# Mutations in a minibinder against a Pseudomonas pyocin immunity protein

Target sequence: MNAQQLESYLDNLGRPHAELVAEGVVPAVDFIEVYPGAWTLYLEPVPGLYLCFWAENKQFESVIVSLAETATAKTVYKHKLPDPYVECVTRDVALNVLGEPFESKGPFKMPLPMGEVGGWDKFHLLDQKYPGIIALFKYDVAMNVTGVAFALEQTGFDRMRDEVKRQAGE

Starting binder, 68 residues: GKYRTIELVYDAPFEVMTREQLDQLLASIAEELKAKGVKNADQLRLVQLPSDPGKRLLVVEVPADDDQ

The predicted pose of the binder on its target:
Amino acid sequence: MNAQQLESYLDNLGRPHAELVAEGVVPAVDFIEVYPGAWTLYLEPVPGLYLCFWAENKQFESVIVSLAETATAKTVYKHKLPDPYVECVTRDVALNVLGEPFESKGPFKMPLPMGEVGGWDKFHLLDQKYPGIIALFKYDVAMNVTGVAFALEQTGFDRMRDEVKRQAGE
Amino acid sequence: GKYRTIELVYDAPFEVMTREQLDQLLASIAEELKAKGVKNADQLRLVQLPSDPGKRLLVVEVPADDDQ
Repeated sequence: MNAQQLESYLDNLGRPHAELVAEGVVPAVDFIEVYPGAWTLYLEPVPGLYLCFWAENKQFESVIVSLAETATAKTVYKHKLPDPYVECVTRDVALNVLGEPFESKGPFKMPLPMGEVGGWDKFHLLDQKYPGIIALFKYDVAMNVTGVAFALEQTGFDRMRDEVKRQAGE
Repeated sequence: GKYRTIELVYDAPFEVMTREQLDQLLASIAEELKAKGVKNADQLRLVQLPSDPGKRLLVVEVPADDDQ
């Protein structure tokens, strides 16, 4: 698995799982369902790289990459991210390379086993190749990048929230 | 018994966990609730609420105390 394959996944965000299997973009294997009735399902084509699908409609919504061992992420992706994201190994570098995030959360404490985390930043992607896709960078307390997610800006969670609001307004 | 519902906002977007790690998280939540004085925290159950899709919402329930 290399940066070109990850870019292929990014090119295919928003597409239904069945089409991606038919075209050989993703493997024809069973989904990982962490909990019965989970809203999201995923594939792990290589260790530390996850393809996340909305369970109801099987839409491909995010690519999640584990870049450092954490309390909850024991499997780490061993290949390179595409440029320019490969350079972003700390928050300071990510800010220099990617610019101002449109949403951020500073350090906070999660329940164990996660514990103290450095927060996260959401960036719009720098070029027009991937409209409607964001990059989310996660940090440890020392502000090292521990993971990156490339995701649709609007997901099944957002659609469900909008539907609940619409029904409540009627 | 009655149950008391406790809503927890899981504000760590795009977190991928195994079932074992999720079970560890629930055990940690139980210990934190016990330390905060929630009775019967060791009997918490996971409840899923589909009506709040904008966050990773974990809803748990514990048996309520006897009505006083």

All structures and binding outcomes here were computed rather than measured.

## Trial 1: p.Phe14Gln/p.Ser51Ala

Binder loop residue Phe14 packed against target Ser62, Ile64, Leu136, Ala149 and Ala151, while binder Ser51 grazed target Val164. Predicted binding was worse than that of the parent sequence, the best design so far. No reliable pose emerged; losing the ring from a largely nonpolar patch may have contributed.

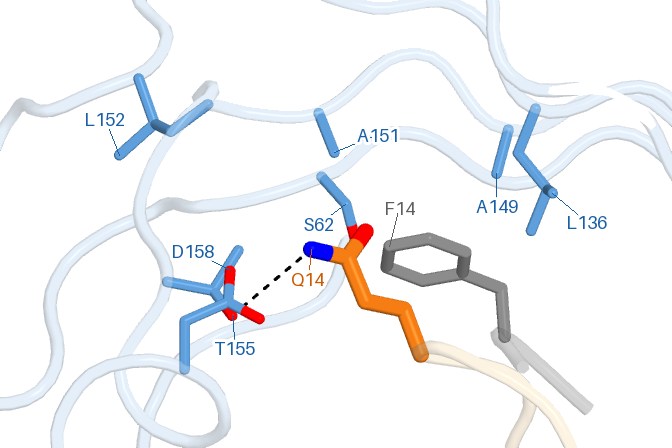
p.Phe14Gln near target Ser62, Leu136 and Ala151, with the old side chain gray, the new one orange and target residues blue. Dashes in these pictures mark polar contacts in a single prediction; only those that persist from model to model count as bonds in the text.

## Trial 2: p.Pro13Leu/p.Thr18Ile/p.Gln48Leu

In the binder, Pro13 rested on target Trp120 and Leu136, Thr18 brushed target Val34, and Gln48 lay against target Trp39. The predicted affinity was compromised. The complex could not be modelled confidently, but replacing proline may have loosened the contacting loop.

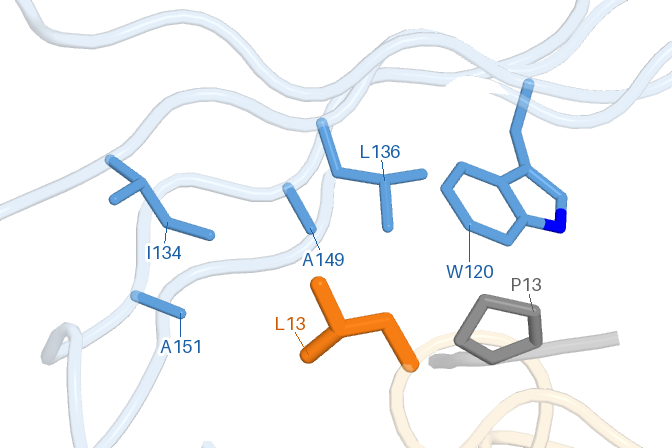
p.Pro13Leu near target Trp120, Ile134 and Leu136.

## Trial 3: p.Ala12Phe/p.Phe14Thr/p.Glu15Arg

Binder Ala12 touched target Met110, Phe14 occupied its nonpolar patch, and Glu15 formed a hydrogen bond with target Thr72 and a salt bridge with target Lys138. Versus the parent sequence, the variant was predicted to bind worse. Its placement was uncertain, although charge reversal beside that lysine was a plausible liability.

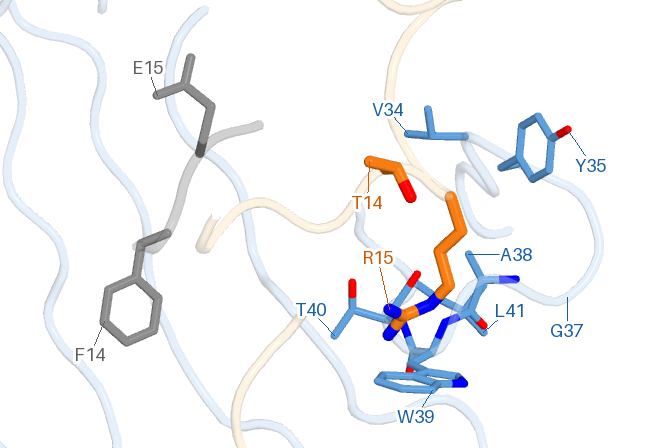
p.Glu15Arg/p.Phe14Thr laid onto the parent's pose, with target Tyr35, Trp39 and Thr40.

## Trial 4: p.Met17Val/p.Gln24Thr/p.Asp52Ala

Binder Met17 packed on target Thr72 and binder Gln24 on target Pro113; binder Asp52 had no stable partner. Next to the parent sequence, the variant was expected to bind about equally well and was not retained. Val17 met target Tyr42 and Tyr50, Thr24 kept the proline contact, and Ala52 reached target Phe157. Losses elsewhere, including the hydrogen bond from binder Glu15, perhaps offset these gains.

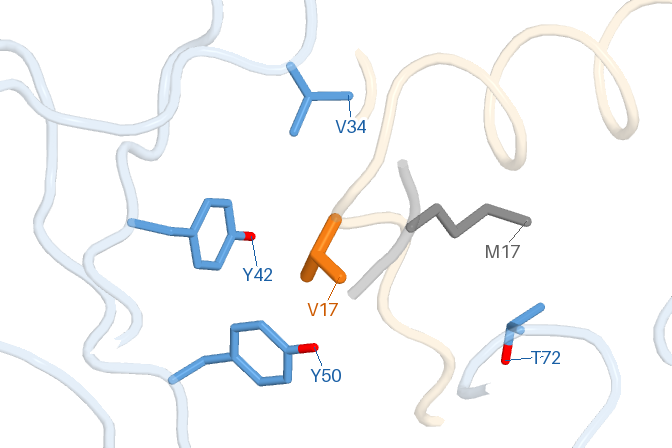
p.Met17Val near target Tyr42, Tyr50 and Thr72.

## Trial 5: p.Phe14Trp/p.Ser28Ala/p.Asp52Glu

Besides Phe14 and the unpartnered Asp52, this trial altered binder Ser28, which hydrogen-bonded to the backbone of target Leu112. The computed affinity declined. No dependable pose was found, but alanine lacks the hydroxyl for that bond, and tryptophan may have crowded its site.

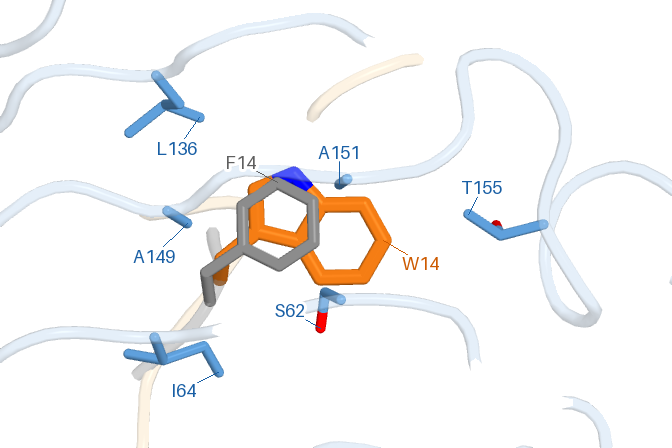
p.Phe14Trp near target Ser62, Ile64 and Leu136.

## Trial 6: p.Phe14Trp/p.Leu46Ile/p.Gly54Gln

Binder Phe14 was mutated alongside Leu46, which packed on target Tyr35, and Gly54, which skimmed target Phe157 and Arg161. Modelling placed the variant below the parent sequence. The pose was again unresolved. Two setbacks with Trp14 suggested excessive bulk, though neither isolated it.

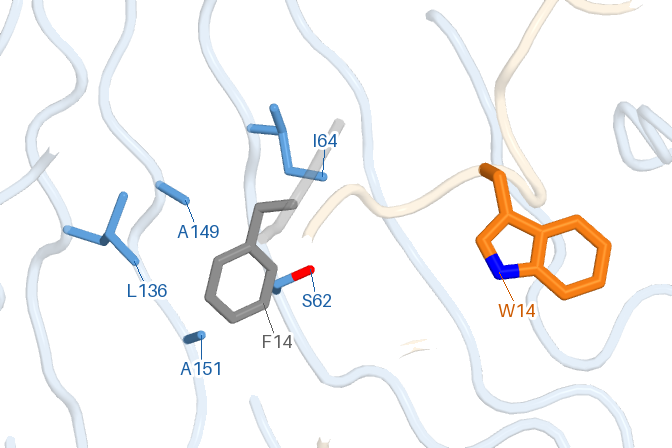
p.Phe14Trp laid onto the parent's pose, with target Ile64, Leu136 and Ala149.

## Trial 7: p.Asp11Tyr/p.Arg19Glu/p.Gln24Leu

Binder Asp11 formed a salt bridge with target Lys105. On the binder's first helix, Arg19 lightly touched target Val34, Tyr35 and Pro36, and Gln24 met target Pro113. Predicted binding was worse than that of the parent sequence. No trustworthy complex resulted; forfeiting the salt bridge was one possible cause.

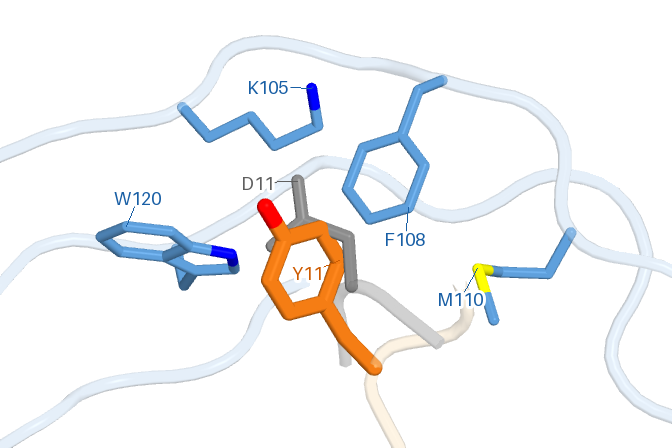
p.Asp11Tyr laid onto the parent's pose, with target Lys105, Phe108 and Trp120.

## Trial 8: p.Val16Asp/p.Glu32Asp

Binder Val16 nestled against target Tyr42, Tyr50 and Ile64, whereas binder Glu32 only brushed target Pro111 and Leu112. The predicted affinity was essentially unaltered, and the parent sequence remained. The binder adopted a different pose, with Asp16 salt-bridged to target Lys105 and packed on target Phe108, and Asp32 unengaged. The tie therefore did not show that the original site tolerated a charge.

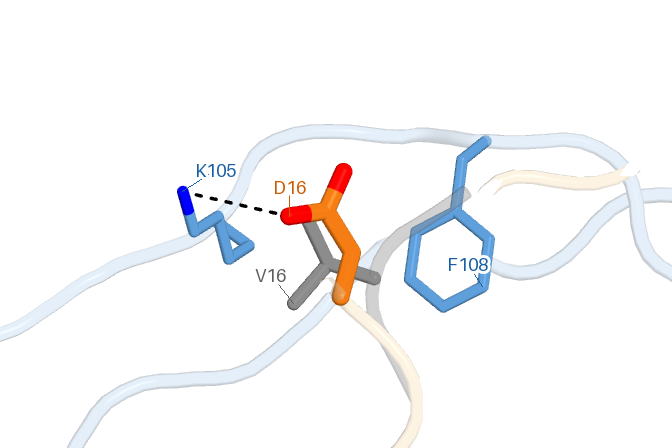
p.Val16Asp near target Lys105 and Phe108, with the old binder laid onto the new pose.

## Trial 9: p.Gln24Glu/p.Asp52Ser/p.Pro53Ser

Binder Gln24 lay on target Pro113, Asp52 lacked a steady contact, and Pro53 packed on target Met160. Versus the parent sequence, the variant was predicted to bind better, and it became the new parent. Glu24 kept its contact, Ser52 reached target Phe157, and Ser53 hydrogen-bonded to target Asp158 and, through its backbone, target Lys122. Binder Gln48 gained hydrogen bonds to target Tyr35, Gly37 and Trp39. These polar contacts may have mattered most, since Ala52 had also reached Phe157 without a net gain.

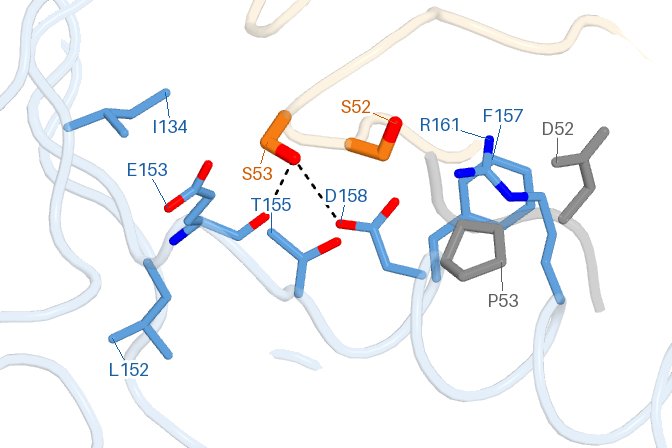
p.Pro53Ser/p.Asp52Ser near target Phe157 and Asp158, with the old binder laid onto the new pose.

## Trial 10: p.Glu32Tyr/p.Lys55Arg

Binder Glu32 and Lys55 made only glancing contact with target Pro111 and Phe157, respectively. Next to the parent sequence, the variant was expected to bind far worse. It had no credible pose, and such marginal contacts did not explain the drop.

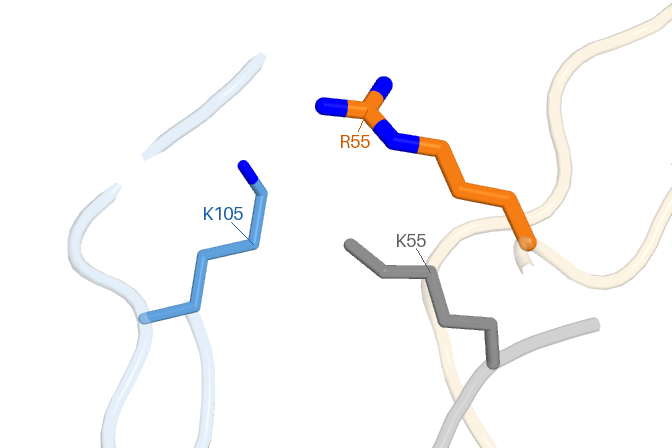
p.Lys55Arg with target Lys105.

## Trial 11: p.Gln48Gly/p.Gly54Ser/p.Arg56Ile

Binder Gln48 held its hydrogen bonds around target Tyr35 and Trp39, Gly54 grazed target Lys122, and Arg56 had no lasting partner. The computed affinity improved, and all three mutations were carried forward. Gly48 gave up those bonds and Ile56 merely brushed target Met110, but Ser54 packed on target Trp120 and hydrogen-bonded to target Lys122. Binder Pro50 reached target Trp54, while binder Phe14 left target Ala149 and Ala151 for Tyr42. The gain may have reflected this resettling as much as any one side chain.

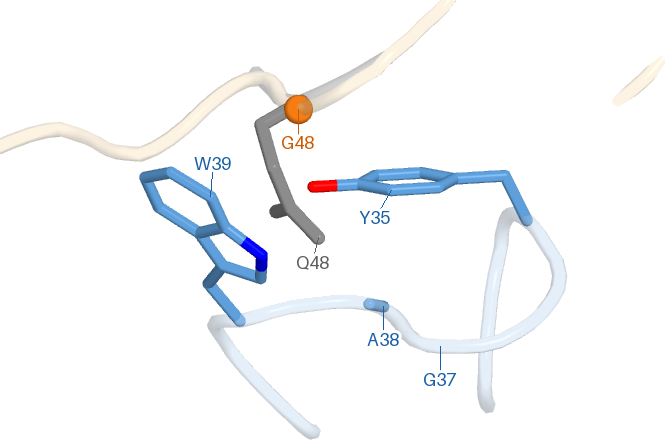
p.Gln48Gly near target Tyr35, Gly37 and Trp39.

## Trial 12: p.Arg19Lys/p.Glu24Asp/p.Leu49Ile

Binder Arg19 skimmed target Val34 to Pro36, Glu24 packed on target Pro113, and Leu49 met target Tyr35 through packing and a backbone hydrogen bond. Modelling placed the variant far below the parent sequence. Asp24 and Ile49 preserved their contacts and Lys19 still grazed target Val34, leaving the large loss unexplained.

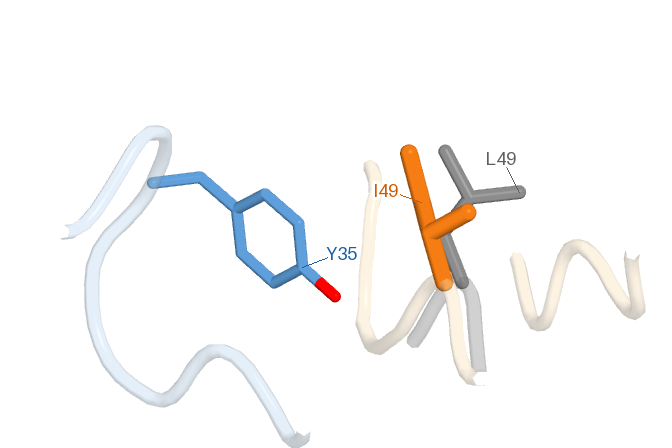
p.Leu49Ile beside target Tyr35.

## Trial 13: p.Pro13Tyr/p.Glu15Trp/p.Ser54Met

Binder Pro13 lay on target Trp120, Leu136 and Lys138; Glu15 bonded to target Thr72 and Lys138; and Ser54 engaged target Trp120 and Lys122. Predicted binding was far worse than that of the parent sequence. Tyr13 hydrogen-bonded to target Lys122, Trp15 packed on target Ile64 and Lys138, and Met54 met target Ile134 and Leu136. The new contacts apparently could not compensate for losing the salt bridge and several hydrogen bonds.

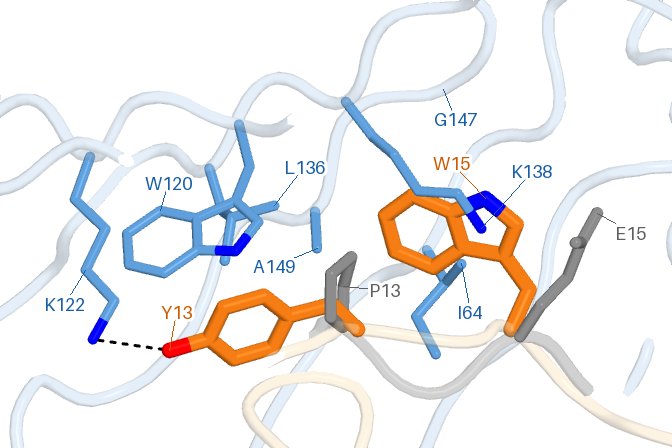
p.Glu15Trp/p.Pro13Tyr near target Ile64, Trp120, Lys122 and Lys138.

## Trial 14: p.Phe14Gln/p.Leu25Phe

Binder Phe14 now packed only on target Tyr42, and binder Leu25 sat against target Pro111 and Met114. The predicted affinity was improved, making this variant the parent. Gln14 hydrogen-bonded to the hydroxyl-bearing target residues Tyr42 and Ser62 and packed on target Ile64, while Phe25 offered the leucine's partners a broader face. Either mutation could have helped. Unlike in trial 1, the ring at position 14 had already left its original patch, so replacing it probably cost less.

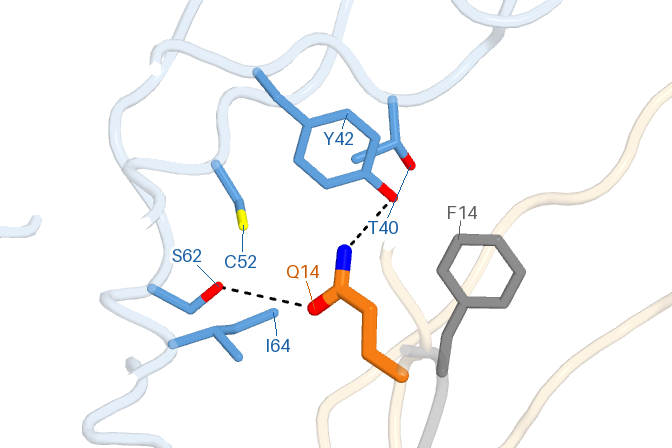
p.Phe14Gln near target Tyr42, Ser62 and Ile64.

## Trial 15: p.Ser28Tyr/p.Gly48Asn/p.Lys55Val

Binder Ser28 bonded to the backbone of target Leu112, Gly48 brushed target Tyr35 and Trp39, and Lys55 rested on target Phe157. Versus the parent sequence, the variant was predicted to bind about equally well and was not adopted. Tyr28 traded its bond for packing on target Pro111 and Leu112, Asn48 hydrogen-bonded to target Tyr35, and Val55 kept the lysine's contact. Gains and losses seemingly balanced.

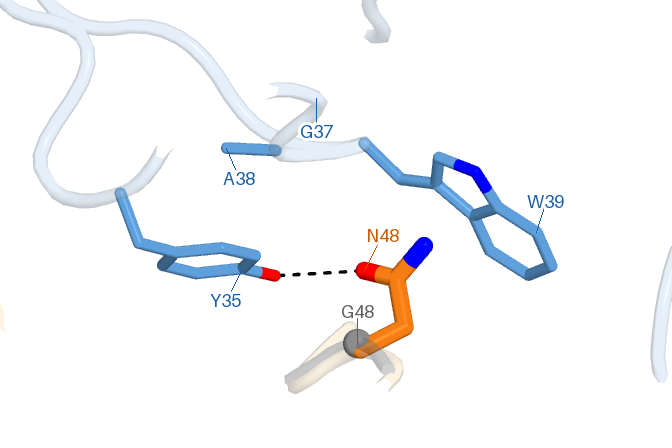
p.Gly48Asn near target Tyr35 and Trp39.

## Trial 16: p.Val47Tyr/p.Leu49Val/p.Leu57Phe

Binder Val47 grazed target Tyr35 and Trp39, Leu49 held target Tyr35, and Leu57 packed on target Phe157 and Met160. Next to the parent sequence, the variant was expected to bind worse. Tyr47 packed on target Trp39, Val49 kept its contacts, and Phe57 exchanged target Met160 for Arg161. Binder Pro50 lost target Trp54 and Met160, suggesting that the mutations had displaced its loop.

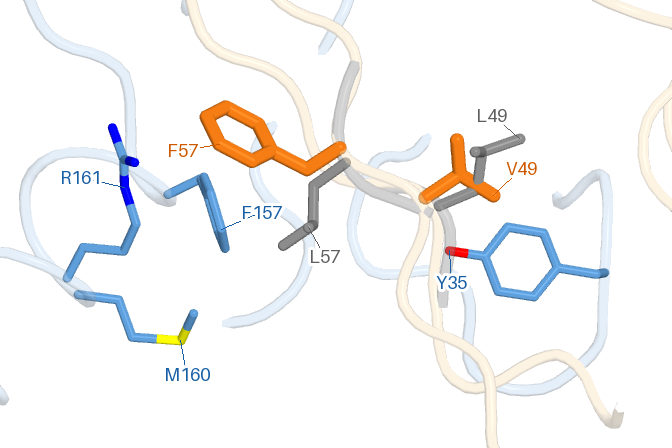
p.Leu57Phe/p.Leu49Val near target Tyr35, Phe157, Met160 and Arg161.

## The resulting design

The best design came from trial 14 and carried p.Phe14Gln/p.Gln24Glu/p.Leu25Phe/p.Gln48Gly/p.Asp52Ser/p.Pro53Ser/p.Gly54Ser/p.Arg56Ile. It was predicted to bind far better than the starting binder, with a confidently modelled interface.

Final sequence: GKYRTIELVYDAPQEVMTREQLDEFLASIAEELKAKGVKNADQLRLVGLPSSSSKILLVVEVPADDDQ

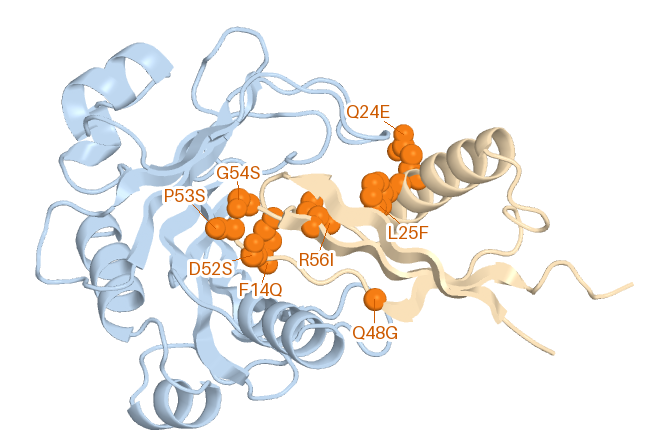
The final complex, with the target pale blue, the binder pale orange and side chains that differ from the start as orange spheres.

## What the predictions favored

The predictions favored a binder loop combining compact nonpolar residues with well-placed polar ones: Ala12 on target Phe108 and Met110, Pro13 on target Trp120 and Leu136, Val16 on target Tyr42 and Tyr50, and acidic Glu15 beside target Lys138. Gln14 suited target Tyr42 and Ser62, but only in the later background.

On the binder's helix, they favored hydrophobic Phe25 and Ile29 against target Pro111. Further along, binder Leu46 and Leu49 covered target Tyr35, Pro50 and Leu57 covered target Phe157 and Met160, and small serines suited positions 52 to 54, with Ser54 bonding to target Lys122.

They disfavored variants with bulkier residues at binder positions 12 to 15, without an acid at 11 or 15, or with a β-branched residue at 49. Because mutations always came in groups, these preferences remained inferences, and added contacts alone did not ensure better predicted binding.